Tuning an antibody Fv against glutaredoxin 1

The site on glutaredoxin 1 posed a mixed chemical problem. Exposed aromatic and aliphatic side chains lay among basic and acidic ones, so a binder had to cover nonpolar surface while finding partners for charges of both signs.

Target sequence: MDATIYTKENCVFCTRAKAVLEPYNPKILKLDEDFNREQFFEVFPTAKTFPQIIINGEKIGGFTELEQWMAFNKPDDSF

Starting Fv: VH: EVQLLESGGGLVQPGGSLRLSCAASGFTLSSYSMAWVRQAPGKGLEWVSLLDRLGGYTYYADSVKGRFTISRDNSKNTLFLQMNRLRVEDTAVYFCVREPLQYPGVFDLWGRGTLVTVSS VL: DIQMTQSPSTLSASVGDRVTMTCRASQTVEDNLAWYQQKPGKAPKLLIYQASSLQSGIPSRFSGSGSGTEFTLTISSLQPDDVATYYCQQADSTYTFGLGTKVEIK

A model of the two together, with the target as the first chain:
């Protein structure tokens, strides 16, 4: 799984998203270190919040969408 | 009926330890992110700790980091808060709370609270 | 640390009045803001999440508005059951609560 997280400082959902994706060695980008707000809105023109997550080249959204994505795309129910 | 019920509060001297329990009924505790929020007598609310449902990651307020440990026992459907090296400023009613699945960052279910008093 | 400032500290109004209270964050919290109602001796109850979304089971006389740093909770027609302290809470950087607005009926 290729995961990229667009983050900002002092962001609780960014911290939680990084933790959830940590086993997959995500690429972590930081506002004002790796990109600015103009560049952020060029990539995510409709996003209103941080984080924003890309998995396997697909924009999946923020933390709420990540939790939903993990529940449906990475189930471990021990069939 | 979904409920949270805290227990384990009491009077303890500074430097002491106490373990709070929170029994969940009407839902599976491990399916939700769970947290502790405290309220000093006559004061406002302060978030203490969160246990994330995804991966079981734990988070702590700076004021308790290194002294408190949040955990759960899924077989008992129970959340815990281990409090070590207690201080007078830890005196509060401690609430067990649940984060909803659809909109994290808020707490939609609260227990009735358990009082912890730290004094010599 | 984000500071959450609520005003007024205490609000007295008559039954049927429209009441408003405000919550101000020291920096933007986007729409990551909630409102809670707490009655004496009881646990808080969630009223509003994501700044303006009404929690299930909460009367429609409660509404929330605002974004960024300024937020308002409104009770369109104050009822006796609304006597309580109201707290705002941000979840953008950790989880911080305001000090509350106590609502009384005069």
């Amino acid at each position: 799984m290729d995961a990229t997280i667009y983050t900002k400082e002092n962001c609780v959902f960014c911290t939680r998203a990084k933790a959830v994706l940590e086993p997959y060695n995500p690429k972590i980008l930081k506002l004002d270190e790796d990109f600015n707000r103009e560049q952020f809105f060029e990539v995510f023109p409709t996003a209103k919040t941080f984080p924003q997550i890309i998995i396997n080249g697909e924009k999946i959204g923020g933390f709420t969408e990540l939790e939903q994505w993990m529940a449906f795309n990475k189930p471990d129910d021990s069939f | 009926e979904v409920q949270l019920l805290e227990s384990g509060g009491g009077l303890v001297q500074p430097g002491g330890s106490l373990r709070l329990s929170c029994a969940a009924s009407g839902f599976t505790l491990s399916s939700y992110s769970m947290a502790w929020v405290r309220q000093a007598p006559g004061k406002g609310l302060e978030w203490v700790s969160l246990l994330d449902r995804l991966g079981g990651y734990t988070y702590y307020a700076d004021s308790v980091k290194g002294r408190f440990t949040i955990s759960r026992d899924n077989s008992k459907n129970t959340l815990f808060l281990q409090m070590n090296r207690l201080r007078v400023e830890d005196t509060a009613v401690y609430f067990c709370v649940r984060e909803p699945l659809q909109y994290p960052g808020v707490f939609d279910l609260w227990g009735r609270g358990t009082l912890v008093t730290v004094s010599s | 640390d984000i500071q959450m400032t609520q005003s007024p500290s205490t609000l007295s109004a008559s039954v049927g009045d429209r009441v408003t209270m405000t919550c101000r964050a020291s920096q933007t919290v986007e729409d990551n803001l909630a409102w809670y109602q707490q009655k004496p001796g009881k646990a808080p109850k969630l009223l509003i999440y994501q700044a303006s979304s009404l929690q299930s089971g909460i009367p429609s006389r409660f509404s929330g508005s605002g974004s960024g740093t300024e937020f308002t909770l409104t009770i369109s027609s104050l009822q006796p059951d609304d006597v309580a302290t109201y707290y705002c809470q941000q979840a953008d950087s950790t989880y911080t609560f305001g000090l509350g607005t106590k609502v009384e009926i005069k």

Numbering is sequential along each chain. H: and L: mark the antibody's heavy and light chains, and residues without a prefix belong to the target. All structures and effects on binding were computed by a model, not measured.

In the starting complex, helical R16 formed salt bridges with H:D52 and H:E99, hydrogen-bonded to H:S33 and L:Y95, and lay against H:L50 and H:Y59. Nearby E67 paired with H:R53 but also sat close to those same heavy-chain acids. CDR-H2 covered A19 and V20, CDR-H3 met F13, F63 and T64, and the light chain engaged the stretch from K8 to F13. Each candidate was built on, and compared with, the best design so far, called the reference.

1. H:D52M with H:L101G was predicted to weaken binding greatly. H:D52 in CDR-H2 had formed a salt bridge with R16, whereas H:L101 in CDR-H3 only grazed E67. The candidate could not be placed reliably on the target. Losing a partner for the arginine was a plausible cause, although the mutations were not separated.

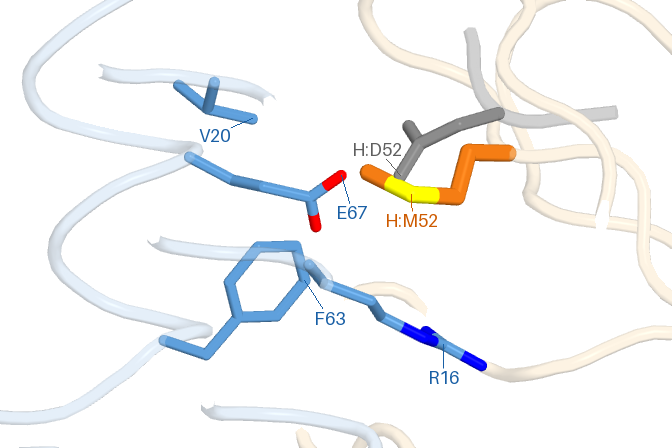
H:D52M near R16, V20, F63 and E67, with the old side chain gray, the new one orange and target residues blue, as in all close-ups. Dashes in these pictures mark polar contacts in a single prediction; only those that persist from model to model count as bonds in the text.

2. With L:E30D, predicted affinity decreased. The CDR-L1 glutamate had paired with K8 in a target loop, and the aspartate variant gave no trustworthy binding geometry. Since the charge was unchanged, the shorter side chain may have lacked the necessary reach.

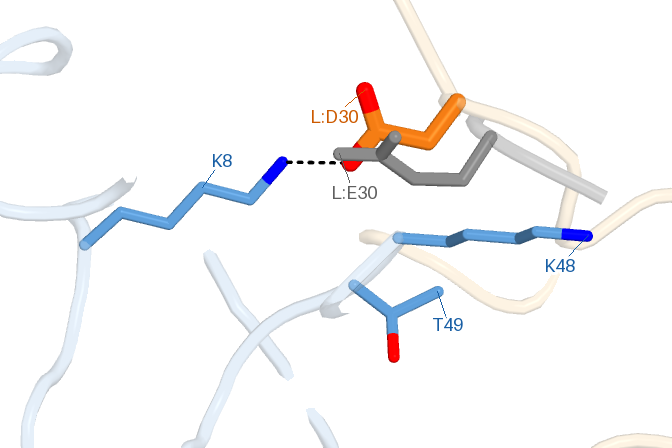
L:E30D with K8, K48 and T49.

3. The candidate carrying H:S33Q and L:Y95R was expected to be a much weaker binder. Both original residues, in CDR-H1 and CDR-L3 respectively, had hydrogen-bonded to R16, and the tyrosine also covered V12. The new arrangement remained uncertain. A longer glutamine could have crowded R16, and an added arginine could have repelled it.

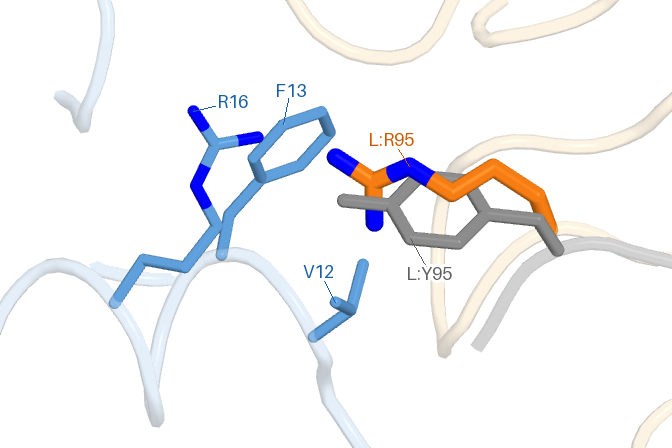
L:Y95R laid onto the earlier design's pose, beside V12, F13 and R16.

4. H:Y57H was predicted to strengthen binding and became the reference. Like the tyrosine, this CDR-H2 histidine rested on A19 and hydrogen-bonded to its backbone. A smaller ring may have fitted the helix more comfortably, but the unchanged contacts did not explain the gain.

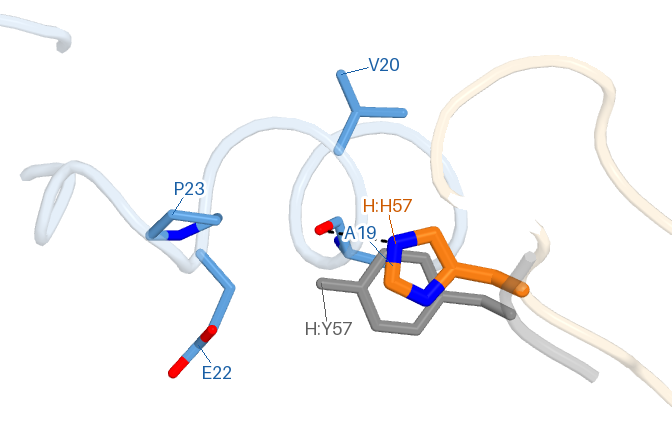
H:Y57H with A19, V20, E22 and P23.

5. Predicted affinity fell steeply with H:E99W. The CDR-H3 glutamate had formed a salt bridge with R16, and no dependable model of the complex emerged without it. Tryptophan both removed the complementary charge and brought a large ring into an already well-occupied space, and either could have mattered.

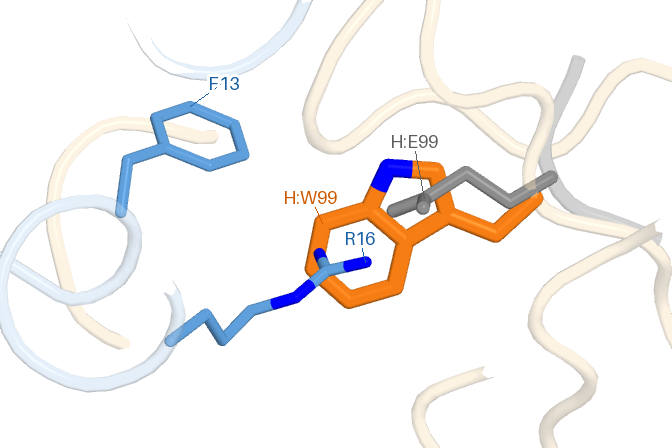
H:E99W laid onto the earlier design's pose, beside F13 and R16.

6. H:L101D was predicted to destabilize the complex. The leucine had only brushed T64, while the aspartate made marginal contact with E67, and H:L54 lost its packing against M70. Bringing another carboxylate toward E67 was probably unfavorable, even from the edge of the interface.

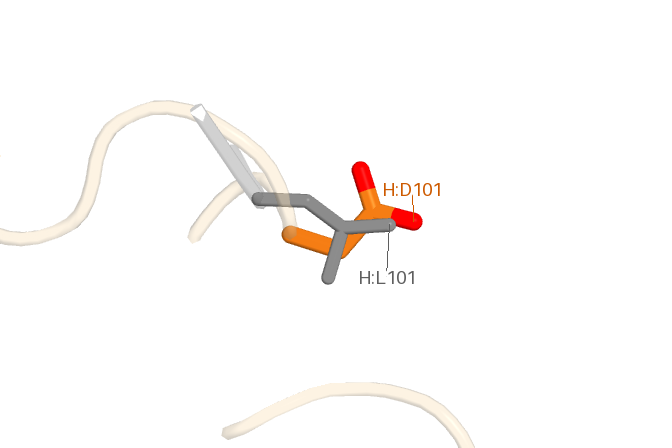
H:L101D, with no target residue close enough to be drawn.

7. Predicted affinity increased with H:L54I, which was carried forward alongside H:Y57H. The CDR-H2 leucine had lain against V20, E67 and M70, and isoleucine kept V20 and E67 but not M70. Its branching near the backbone may have suited this helical surface, though no added contact accounted for the improvement.

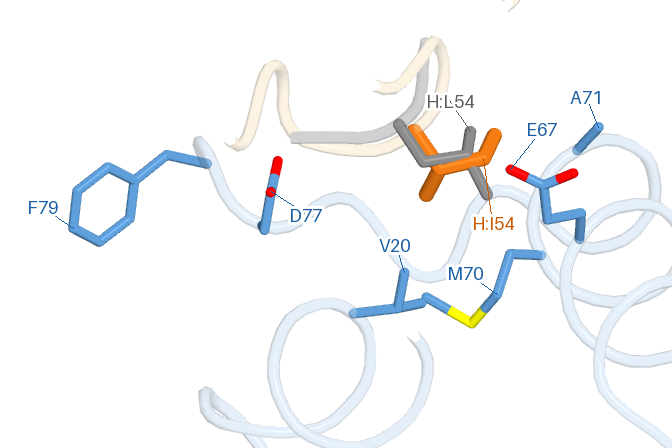
H:L54I among V20, E67, M70 and A71.

8. L:D92F was expected to give a far weaker binder. This CDR-L3 position kept its backbone hydrogen bond to V12, but the salt bridge with K8 gave way to simple packing. L:E30 also lost its bridge to K8, while H:S33 regained a hydrogen bond to R16. The lysine apparently needed acidic partners more than a nonpolar cover.

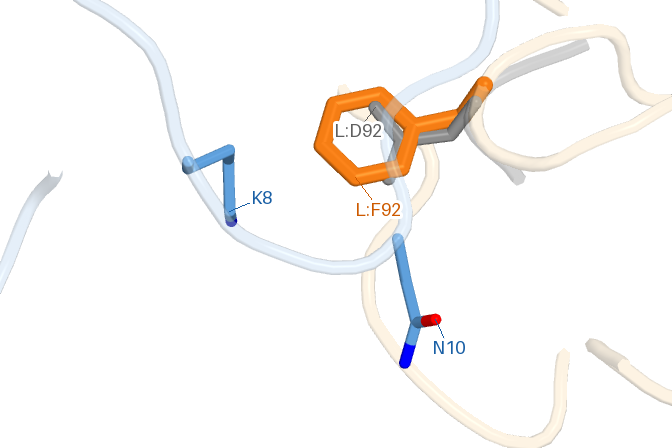
L:D92F with K8 and N10.

9. H:L101P left predicted affinity essentially unchanged, and the reference stood. Proline, like leucine, only skimmed T64. H:E99 was no longer close to E67, but relieving that like-charge approach brought no evident benefit. The leucine side chain seemed to contribute little.

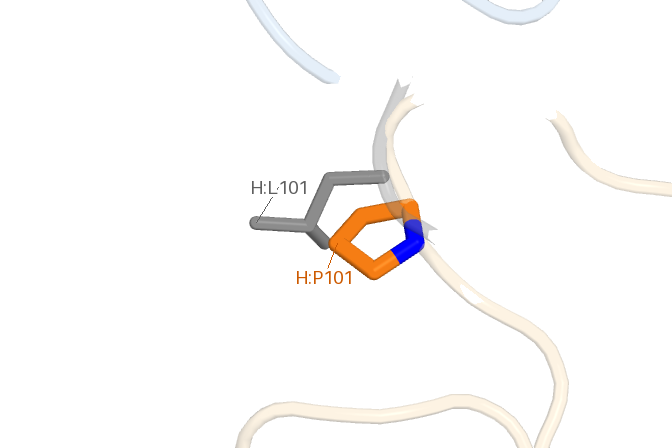
H:L101P, with no target residue near enough to appear.

10. H:Y59F made no appreciable difference to predicted binding and was not kept. The CDR-H2 ring still lay against R16 and now also met T15. This suggested that the aromatic face did the useful work and the hydroxyl was dispensable.

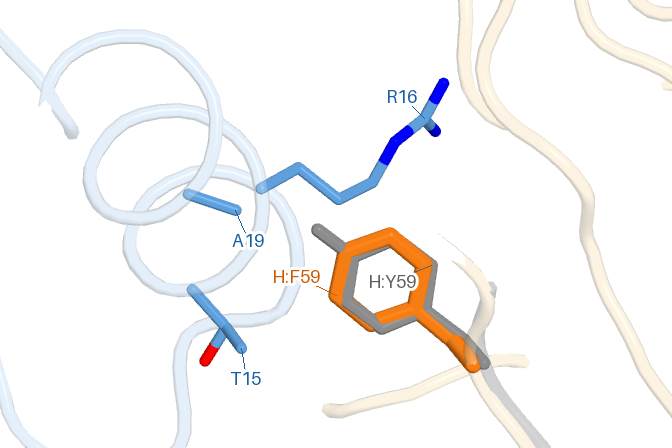
H:Y59F with T15, R16 and A19.

11. Together, H:Q102H and H:P104F in CDR-H3 were predicted to destabilize the complex severely. Histidine exchanged a glancing contact with T64 for a hydrogen bond to Q68. Phenylalanine kept the proline's contacts with F13, F63 and T64 and added E67. More contacts evidently did not mean a better fit; the larger ring may have crowded the site, though this pair could not establish that.

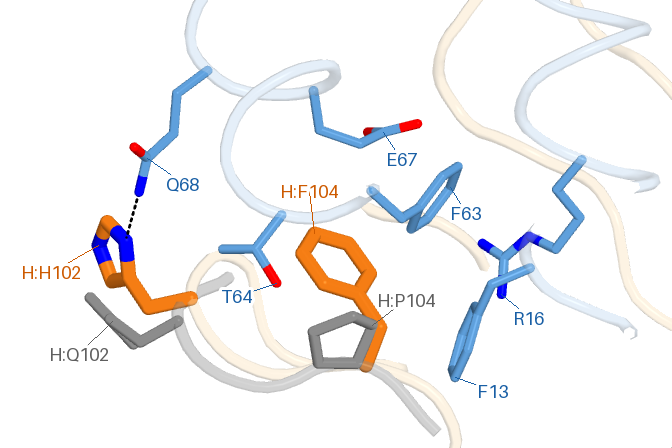
H:P104F and H:Q102H with F13, R16, F63, T64, E67 and Q68.

12. H:P104Y alone caused a large decrease in predicted affinity. Tyrosine met F13, F63 and T64, just as proline had. As in the previous candidate, H:S33 hydrogen-bonded to R16 and H:E99 was no longer near E67. Neither shift looked harmful, so the contacts offered no explanation, but both results suggested too little room for an aromatic ring at H:104.

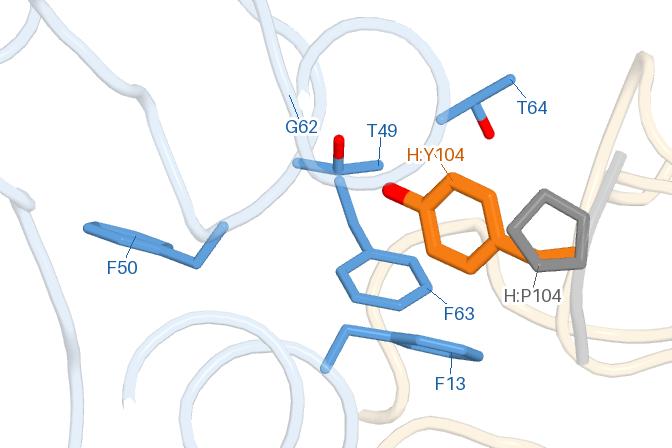
H:P104Y with F13, T49, F50, F63 and T64.

13. With H:L101R, the candidate was expected to bind about as well as the reference, which was retained. Arginine kept only the faint contact with T64 and formed no salt bridge with E67. This peripheral position thus tolerated proline and a positive charge, and among its single mutations only the acid was penalized.

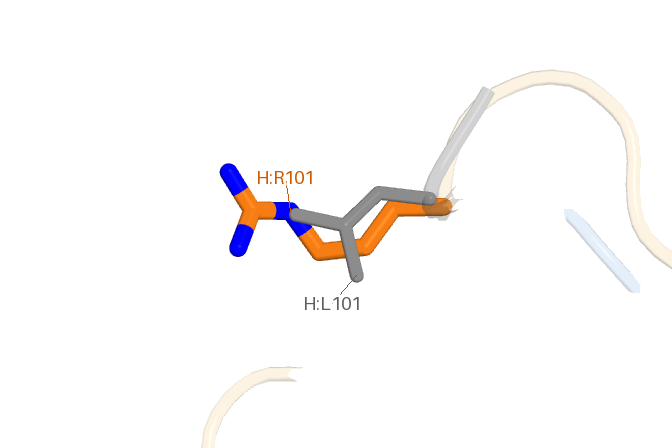
H:L101R, with no target residue within drawing distance.

14. Combining H:L50M and H:Y59H in CDR-H2 was predicted to weaken binding. Both positions still lay against R16. Elsewhere, H:S33 gained a hydrogen bond to R16 and H:I54 reached M70, while H:P104 lost T64. Flexible methionine and a smaller, more polar ring may have enclosed the arginine less well, but neither mutation was tested alone.

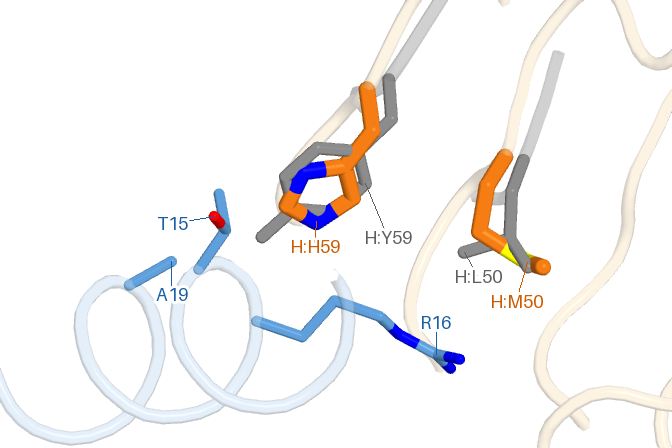
H:Y59H and H:L50M with T15, R16 and A19.

15. Predicted affinity decreased for H:E99P with L:S93N. Proline gave up the salt bridge to R16 and made no persistent target contact. In CDR-L3, asparagine stayed against N10 but lost the serine's hydrogen bond to its backbone, and H:P104 lost T64. The result agreed with H:E99W in favoring glutamate, although the light-chain mutation could have contributed.

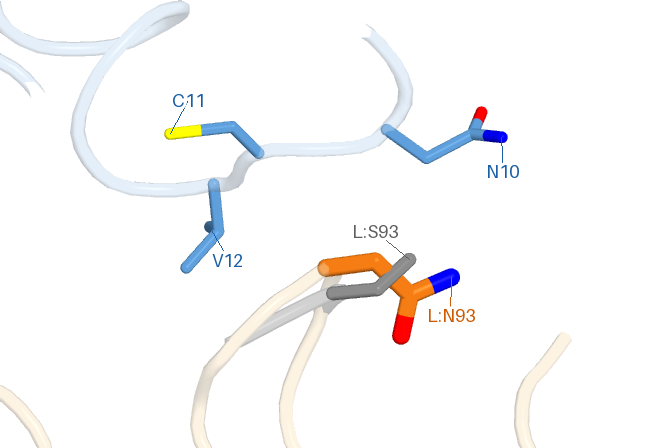
L:S93N with N10, C11 and V12.

16. H:H57L with L:D92W was expected to be a much weaker binder, and the model could not settle how it bound. The histidine had lain on A19 and hydrogen-bonded to its backbone, a bond that a leucine side chain cannot make. The aspartate had paired with K8 and made a backbone hydrogen bond to V12. Given L:D92F, the aromatic substitution might have been damaging enough by itself.

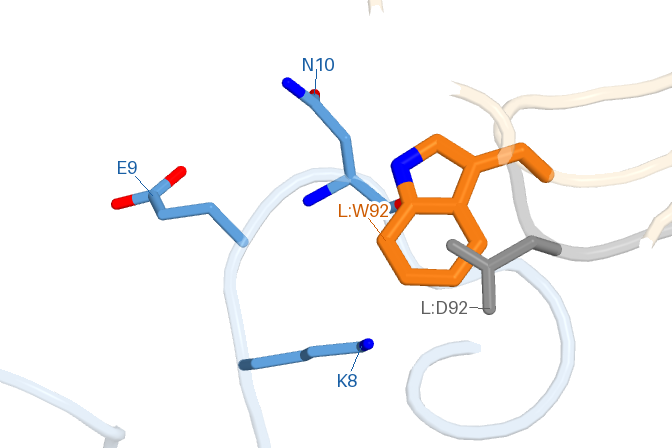
L:D92W with K8, E9 and N10.

17. H:P104G with L:N32L was predicted to stabilize the complex, and this candidate became the reference. Glycine gave up the proline's packing on F13, F63 and T64, keeping only light contact with F13 and T64. In CDR-L1, leucine settled against F13 and T49, where asparagine had scarcely reached F13. H:I54 also gained M70, and L:E30 formed a salt bridge with R37. Nonpolar coverage of F13 thus shifted to the light chain, perhaps helped by the room glycine left, but neither mutation could be credited alone.

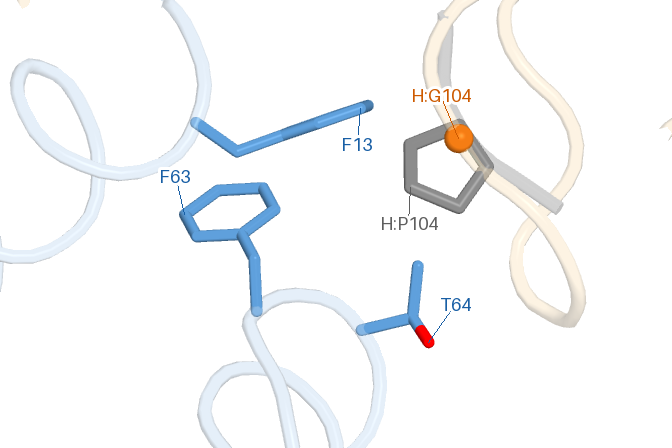
H:P104G with F13, F63 and T64.

18. H:I54P with L:S93W lowered predicted affinity sharply. Isoleucine had by now covered V20, E67, M70 and A71, whereas proline reached only V20 and E67. Tryptophan lay against N10, as serine had. H:L50 also lost R16, and L:L32 lost T49. These scattered losses suggested a disturbed fit, which either a constrained CDR-H2 backbone or added bulk in CDR-L3 could have caused.

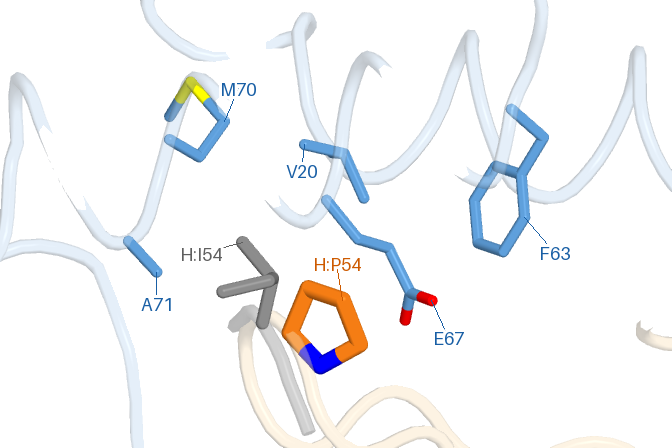
H:I54P with V20, F63, E67, M70 and A71.

The best design overall was candidate 17, carrying H:L54I, H:Y57H, H:P104G and L:N32L. It was predicted to bind far more strongly than the starting Fv, and its interface was modelled with confidence.

Final Fv: VH: EVQLLESGGGLVQPGGSLRLSCAASGFTLSSYSMAWVRQAPGKGLEWVSLLDRIGGHTYYADSVKGRFTISRDNSKNTLFLQMNRLRVEDTAVYFCVREPLQYGGVFDLWGRGTLVTVSS VL: DIQMTQSPSTLSASVGDRVTMTCRASQTVEDLLAWYQQKPGKAPKLLIYQASSLQSGIPSRFSGSGSGTEFTLTISSLQPDDVATYYCQQADSTYTFGLGTKVEIK

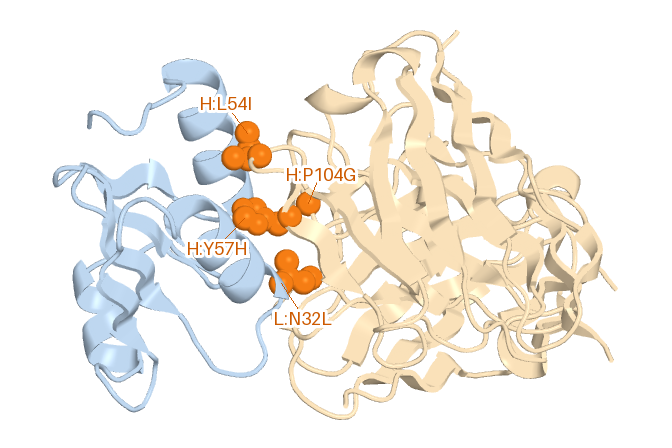
The whole final complex, with the target pale blue, the binder pale orange and side chains that differ from the start as orange spheres.

For this target, the predictions favored keeping acidic partners for the basic residues. R16 was best served by H:D52 and H:E99, despite their proximity to E67, with a hydrogen bond from L:Y95 and packing from H:L50 and a tyrosine or phenylalanine at H:59. K8 called for aspartate at L:92 and glutamate at L:30, which also reached R37. H:R53 paired with E67 but was never varied.

Around those charges, the predictions favored modestly sized side chains: isoleucine at H:54 over V20, E67, M70 and A71, histidine at H:57 against A19, and, as a pair, glycine at H:104 and leucine at L:32 around F13. Serine remained the choice at L:93 beside N10, though its replacements were never isolated. The changes to avoid were aromatic rings at H:104, bulky residues in place of H:E99 or L:D92, a shorter acid at L:30, and a negative charge at H:101 near E67.